# Side-chain changes in a minibinder against an NTF2 family protein

The target is a nuclear transport factor 2 (NTF2) family protein from Pseudomonadota, and the sequence used may be a single domain of it. The binding site is mostly helical. It takes in target residues A48, K49, Q52 and H53, a stretch from F76 to E90, and the loop residues W91, D92, V119 and K120.

Target sequence: MPMLNGISEGSLVSELAQLSLIKTARQTDANLALVKSTYEGNSSAENAKNLQHALASDARWTEAAGFPYAGTYVGFSAIATKVFARLETEWDNYRVDIEDYVAQGDKVFAFGTYSGTYVKTGKYFSARVAHLWKIHSGKIVSFEQFVDSHTVVNIM

Starting sequence of the 64-residue minibinder: MKKFDDMTDEEKDIFLAAVFAMAKEMRKNPKYRGMSPEEFDKLFDELMEKYQENGVEFLPDFKF

A model of the two together, with the target as the first chain:
Amino acid sequence: MPMLNGISEGSLVSELAQLSLIKTARQTDANLALVKSTYEGNSSAENAKNLQHALASDARWTEAAGFPYAGTYVGFSAIATKVFARLETEWDNYRVDIEDYVAQGDKVFAFGTYSGTYVKTGKYFSARVAHLWKIHSGKIVSFEQFVDSHTVVNIM
Amino acid sequence: MKKFDDMTDEEKDIFLAAVFAMAKEMRKNPKYRGMSPEEFDKLFDELMEKYQENGVEFLPDFKF
Repeated sequence: MPMLNGISEGSLVSELAQLSLIKTARQTDANLALVKSTYEGNSSAENAKNLQHALASDARWTEAAGFPYAGTYVGFSAIATKVFARLETEWDNYRVDIEDYVAQGDKVFAFGTYSGTYVKTGKYFSARVAHLWKIHSGKIVSFEQFVDSHTVVNIM
Repeated sequence: MKKFDDMTDEEKDIFLAAVFAMAKEMRKNPKYRGMSPEEFDKLFDELMEKYQENGVEFLPDFKF
């Protein structure tokens, strides 16, 4: 039988605690990189492709109450057809410009500014936004949007 | 239409490309502006099914 030579029970507990902290820090860095890839591609299509690969099959995607596409969508096909398709159809130059990220544990918080022009009215908006991402086992399991929905709706 | 979770990675990439291509064509046409979310969902699902069946040259002026 293998033995833990030279390691007391107290010393082993301390080493396991340190390994757990290192694993948590590495996972947080990986979570941040995964989320960044959904914003920092060369195009909206590349970002959406990275998102498609990163999402858990049952990921929950929540658009803020009061936003034009408000609701919770489950899985990539619902997100793509009911959110991304509407954004691409109804807006010119709809974009998010992320200012910064805060990551801790299984969460990544991204914040910045949405902007775009609503095609029907020709009116431009600029509104502050934040996104909360939750990641489990290297897959995105949830997304929640927080946004100044009044500023958006006011120009529609 | 094949369920998304049953698609291969290549089929998923084609699905995503079709979503963007179809939405861009719809944006060019005033006919599609101002639809309710329910109207959009029904139309878009039907167009996506036809796009997948007919390939990348399908155009959104397709009648239902």

All structures and binding effects here are model predictions, and experiments might show otherwise. Each round alters the template, meaning the best design so far, and is compared with it. Changed positions always belong to the binder, which meets the site with two helices and nearby loops.

## Round 1

Changing K to Q at position 12, in helix 1, gives a large predicted loss. Binder K12 rests against target Q52, whereas the variant cannot be placed on the target with confidence. Glutamine is shorter and uncharged, so reach or charge may matter, although this modest contact hardly explains so large an effect. The template keeps K12.

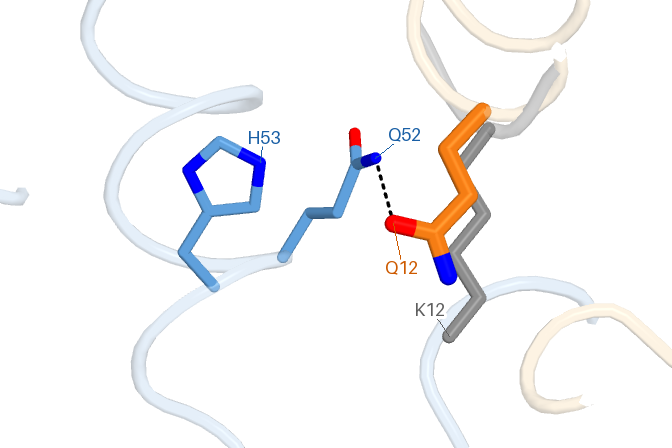
K to Q at position 12 near target Q52 and H53, with the old side chain gray, the new one orange and target residues blue. The close-ups each come from a single predicted structure, whose polar contacts are dashed; some don't hold up in repeat predictions, and the text doesn't count them.

## Round 2

With V to L at position 19, F to H at position 20 and F to T at position 40, the design ranks worse. In helix 1, L19 touches target A80 and A85 as valine does. H20 only grazes target E88, giving up the phenylalanine's contacts with A45 and A48. In helix 2, T40 trades the ring's packing over target A85, R86 and T89 for hydrogen bonds to R86 and E90. The new polar contacts may not repay the lost aromatic packing, but the changes cannot be judged separately. None is kept.

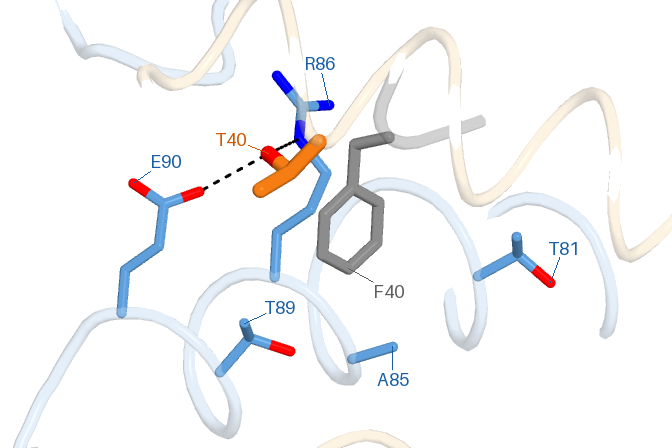
F to T at position 40, with target T81, A85, R86, T89 and E90.

## Round 3

The combination of F to V at position 20, R to E at position 27 and F to M at position 44 underperforms badly in silico. No reliable binding arrangement emerges. In the template, R27 of helix 1 forms a salt bridge with target D92 and hydrogen bonds to the backbone of E88 and W91. Glutamate would bring a negative charge to these acceptors, a plausible source of repulsion. The other changes remove rings that lie against target alanines and may also contribute. The template stands.

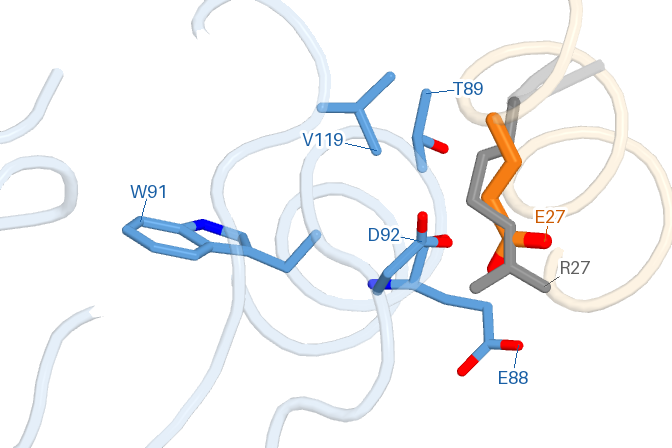
R to E at position 27, with the variant laid onto the earlier pose beside target E88, T89, W91, D92 and V119.

## Round 4

When F to Y at position 4 is made alone, the modelled interaction gets stronger. This loop residue keeps its ring against target F76 and S77 and now hydrogen bonds to Q52. The added hydroxyl probably helps by supplying a polar partner without sacrificing aromatic packing. Nearby, binder L16 gains contact with target Q52 as binder K12 loosens from it. Y4 enters the template.

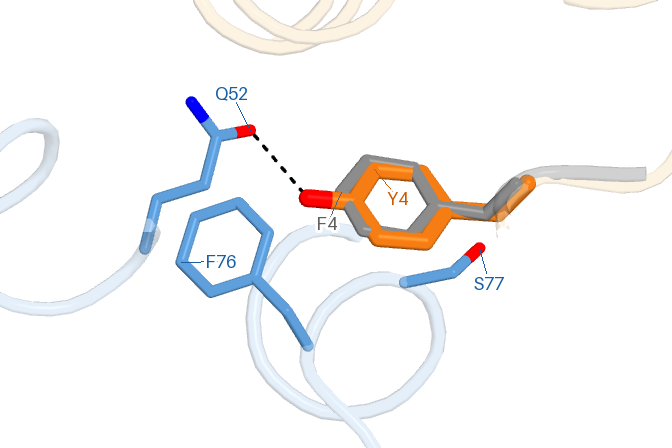
F to Y at position 4, with target Q52, F76 and S77.

## Round 5

D to N at position 5 yields a poorer predicted binder. Both versions of this loop residue merely brush target S57, so the contacts do not account for the loss. The template retains D5.

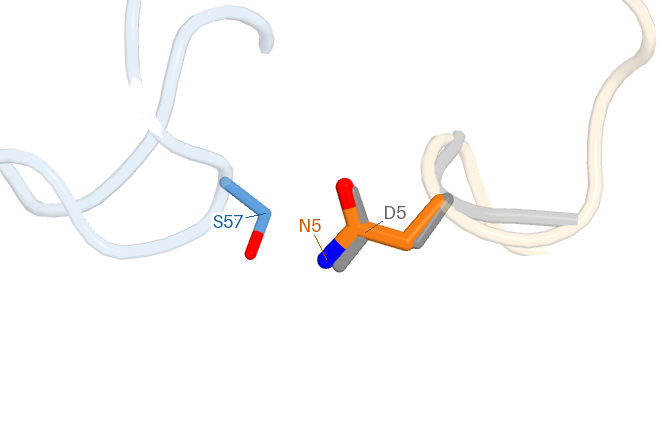
D to N at position 5, with target S57.

## Round 6

The variant carrying F to W at position 15, F to Y at position 40 and F to L at position 44 outperforms the template in silico. In helix 1, the larger ring of W15 extends from target S77 to cover F76, A80 and T81 too. Y40 preserves the packing against target A85, R86 and T89 while adding hydrogen bonds to T89 and the A85 backbone. L44 stays on target T81 but leaves A85, and binder V19 eases away from A80 and A85. Broader coverage and the new hydroxyl are both plausible causes, though neither is isolated. All three changes carry forward.

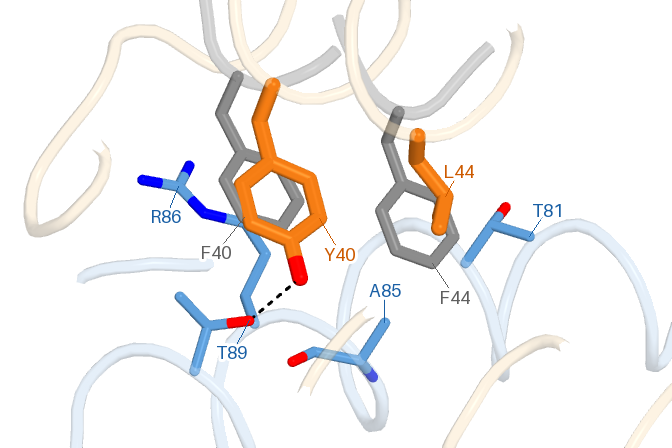
F to Y at position 40 and F to L at position 44, with target T81, A85, R86 and T89.

## Round 7

A large predicted loss follows K to M at position 12, V to I at position 19 and F to S at position 20. The binder settles differently on the target. M12 now meets target K49, Q52 and F76, and I19 meets A85 and E88, where their predecessors touch only lightly. However, S20 makes no lasting contact in place of the ring against target A48, F84 and E88, and binder Y4 loses Q52 and F76. Added contacts at some positions can thus accompany a poorer design overall. The variant is discarded.

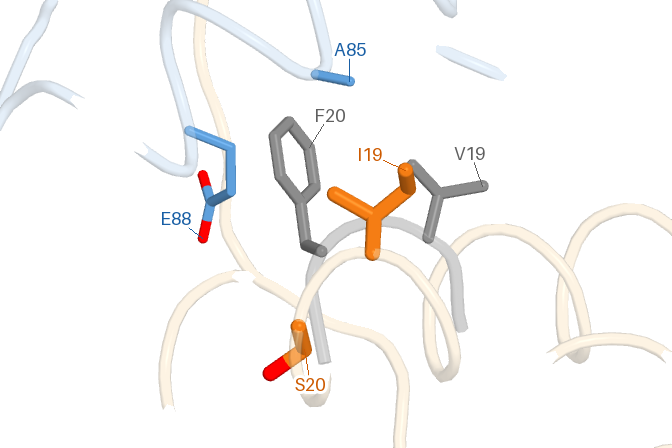
V to I at position 19 and F to S at position 20, with target A85 and E88 and the old binder laid onto the new pose.

## Round 8

After D to P at position 13, the design ranks far worse. D13, in helix 1, makes a salt bridge with target K49 and hydrogen bonds to Q52 and H53, while proline only skims Q52. Proline cannot replace that polar chemistry and, lacking a backbone NH, may also distort the helix. The template is unchanged.

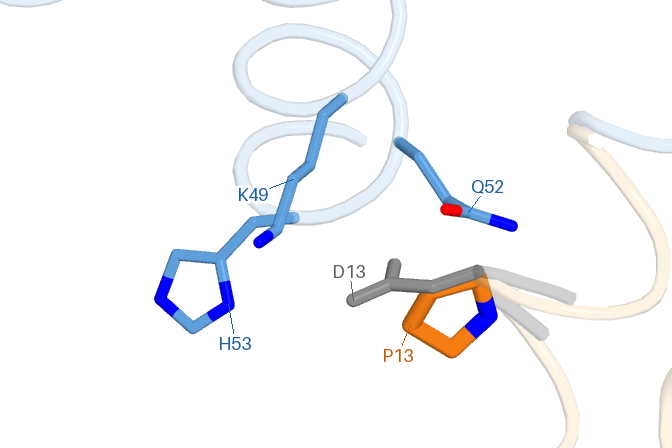
D to P at position 13, with target K49, Q52 and H53.

## Round 9

R to M at position 27, Y to E at position 32 and L to I at position 44 together make a much poorer predicted binder. The model finds no dependable placement for it. Methionine has length but cannot reproduce the arginine's salt bridge to target D92 or its hydrogen bonds to the target backbone. In the template, binder Y32 is a loop residue just reaching target T89, and L44 lies against T81. As in round 3, losing the positive charge at position 27 is a likely but unproven cause. These changes are dropped.

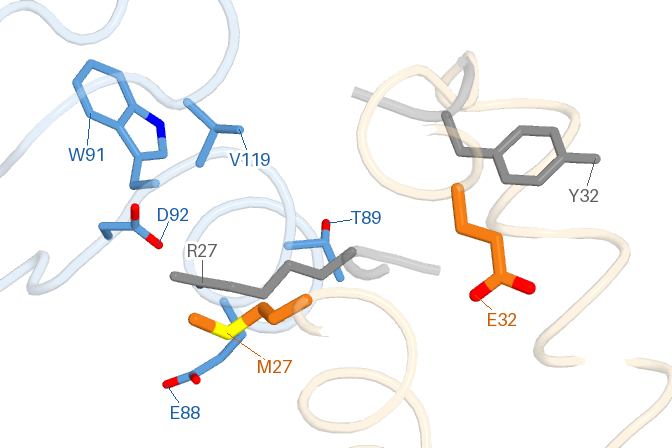
R to M at position 27 and Y to E at position 32, with target E88, T89, W91, D92 and V119.

## Round 10

D to E at position 13, R to K at position 27 and E to K at position 53 bring a predicted gain. E13 lies against target K49 and H53 and hydrogen bonds to H53, though the K49 salt bridge and the Q52 hydrogen bond are gone. K27 keeps the salt bridge to target D92, the bond to the W91 backbone and contact with T89, losing the bond to E88. Binder position 53, in helix 2, stays clear of the target either way. Elsewhere, the backbone of binder K12 bonds to target Q52, and binder P37 meets R86. The contacts single out no cause, but lysine appears adequate at position 27. This variant becomes the template.

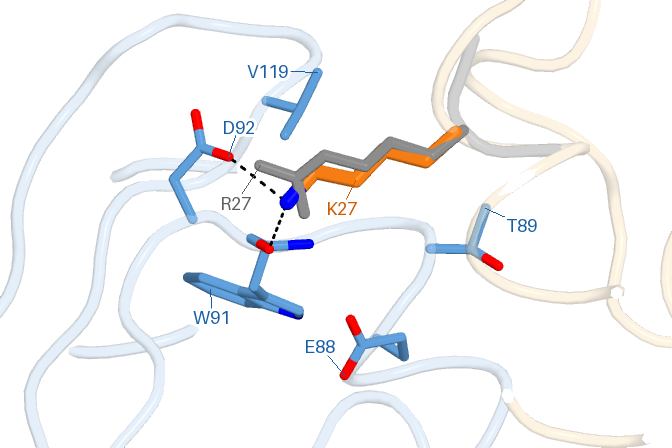
R to K at position 27, with target E88, T89, W91, D92 and V119.

## Round 11

The modelled interaction gets much weaker with L to Y at position 16, M to I at position 35 and Y to M at position 40. Y16, in helix 1, retains target A48 and F76 and reaches A80, but gives up K49 and Q52. Binder F20 also leaves target A48 and F84, perhaps crowded by the new ring. M40 touches only target R86, without the tyrosine's hydrogen bonds, and the loop residue I35 loses a faint contact with R86. Both helices appear to suffer, and nothing is retained.

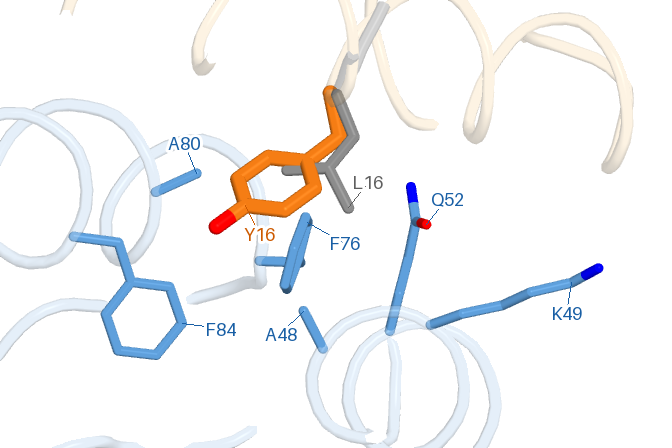
L to Y at position 16, with target A48, K49, Q52, F76, A80 and F84.

## Round 12

A design with D to K at position 9, R to L at position 33 and F to L at position 62 ranks far below the template. Positions 9 and 62 have no persistent target contact before or after. The loop residue R33 reaches target V119, which leucine does not, and binder F20 and P37 lose target E88 and R86, respectively. These small losses explain the result poorly, and effects on the binder's own fold or charge are possible. The template stays.

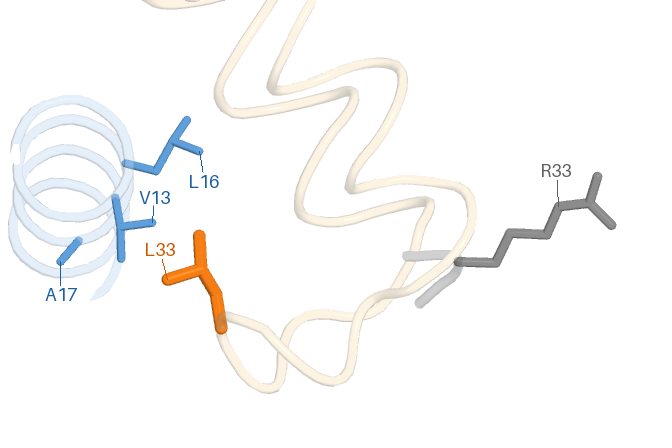
R to L at position 33, with the target's V13, L16 and A17 and the old binder laid onto the new pose.

## Round 13

On its own, Y to V at position 40 causes a large predicted loss. Valine keeps none of the tyrosine's packing or hydrogen bonds around target A85, R86 and T89. Binder L16, R33 and P37 also lose target K49, V119 and R86, respectively. The short, branched side chain probably cannot span the gap, and this isolated change suggests that Y40 steadies the wider interface. Tyrosine remains.

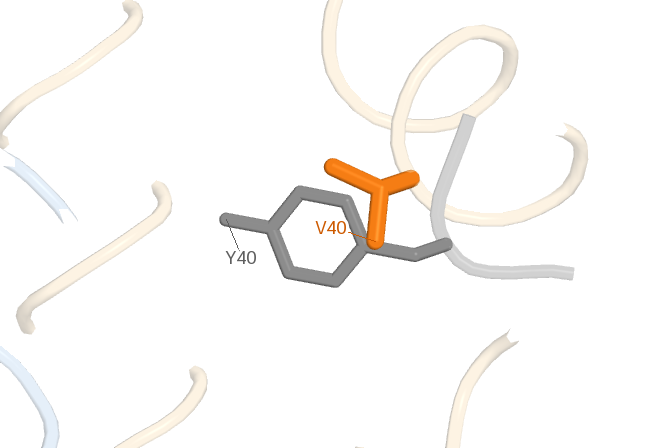
Y to V at position 40, with the old binder laid onto the new pose and no target residue close enough to draw.

## Round 14

Y to E at position 4, V to F at position 19 and Y to F at position 40 underperform by a wide margin in silico. The variant's position on the target is uncertain. E4 removes the ring that covers target F76 and S77, F19 adds bulk where valine lightly meets A80, T81 and A85, and F40 lacks the hydrogen-bonding hydroxyl. Since earlier templates dock with F40, the other changes are the likelier reasons for the lost placement. None carries forward.

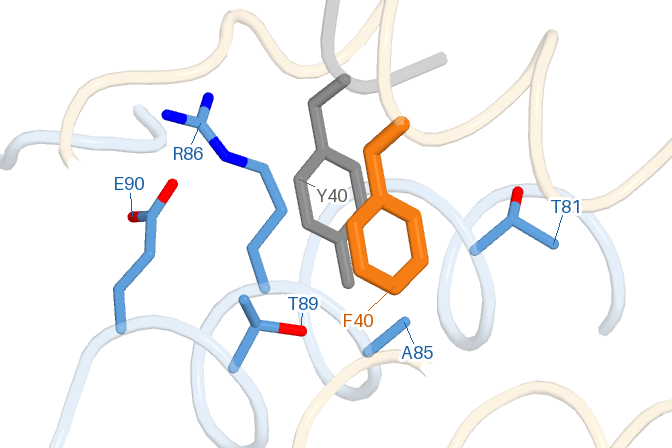
Y to F at position 40, with the variant laid onto the earlier pose beside target T81, A85, R86, T89 and E90.

## Round 15

E to T at position 13 weakens the modelled interaction. Glutamate lies along target K49 and hydrogen bonds to H53, whereas threonine makes only glancing contact with K49 and Q52. Taken with the aspartate and proline results, this suggests that an acidic side chain suits this basic and polar patch. The template keeps E13.

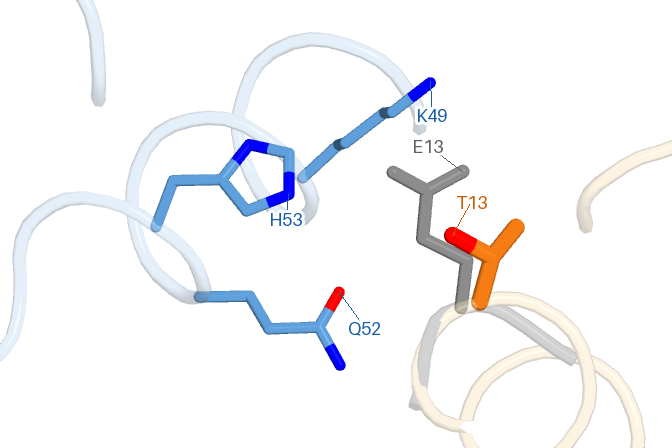
E to T at position 13, with target K49, Q52 and H53.

## Round 16

With G to D at position 34, P to R at position 37 and Y to F at position 40, the variant is a poorer predicted binder. The loop residue D34 gains a salt bridge with target K120, and R37 in helix 2 leaves target R86 to bond with the T81 backbone. F40 lies against target T81 and A85, without the tyrosine's hydrogen bonds or its contacts with R86 and T89. Binder D41 loses its salt bridge to target K82, and L44 leaves T81. The new polar links seem not to offset the disturbance along helix 2, and the changes are not kept.

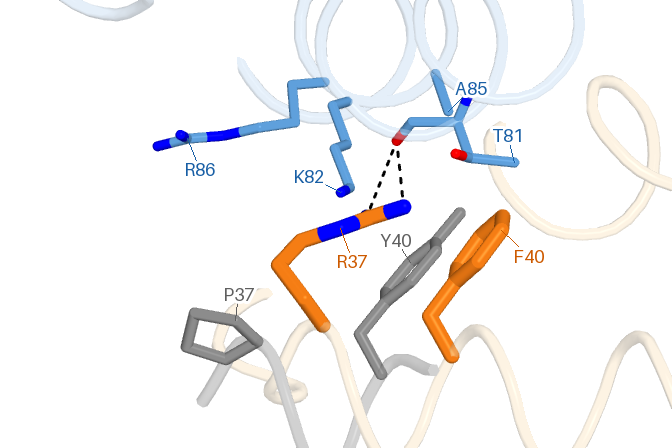
Y to F at position 40 and P to R at position 37, with target T81, K82, A85 and R86 and the old binder laid onto the new pose.

## The final design

The best design is the template from round 10. It ranks far better than the start and has a confidently predicted interface, with Y4, E13, W15, K27, Y40, L44 and K53 as its new residues.

Final sequence: MKKYDDMTDEEKEIWLAAVFAMAKEMKKNPKYRGMSPEEYDKLLDELMEKYQKNGVEFLPDFKF

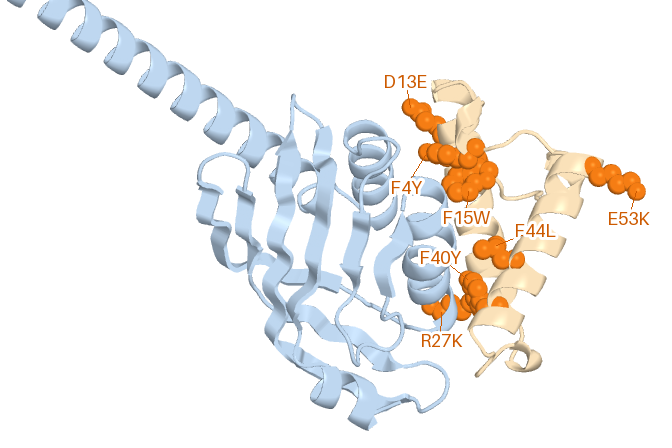
The final complex, with the target pale blue, the binder pale orange and side chains that differ from the start as orange spheres.

## What the predictions favor

The predictions favor aromatic side chains that can also hydrogen bond at both ends of the site: binder Y4 at target Q52, F76 and S77, and binder Y40 at target A85, R86 and T89. Each has support from a single change. Between them, binder W15, L16 and F20 cover the surface around target A48, F76, A80 and F84, although their individual contributions are not isolated.

At the edges, the models prefer an acidic residue at binder position 13, facing target K49 and H53, and lysine or arginine at position 27, facing target D92 and the W91 backbone. Binder K12 and D5 are also worth keeping, for reasons the contacts leave unclear.

The changes to avoid, on these predictions, are valine at position 40 and proline or threonine at position 13. Combined changes also argue against removing the ring at positions 4, 20 or 40, or the positive charge at position 27. New hydrogen bonds or salt bridges bring no predicted gain in the variants that also give up this established packing.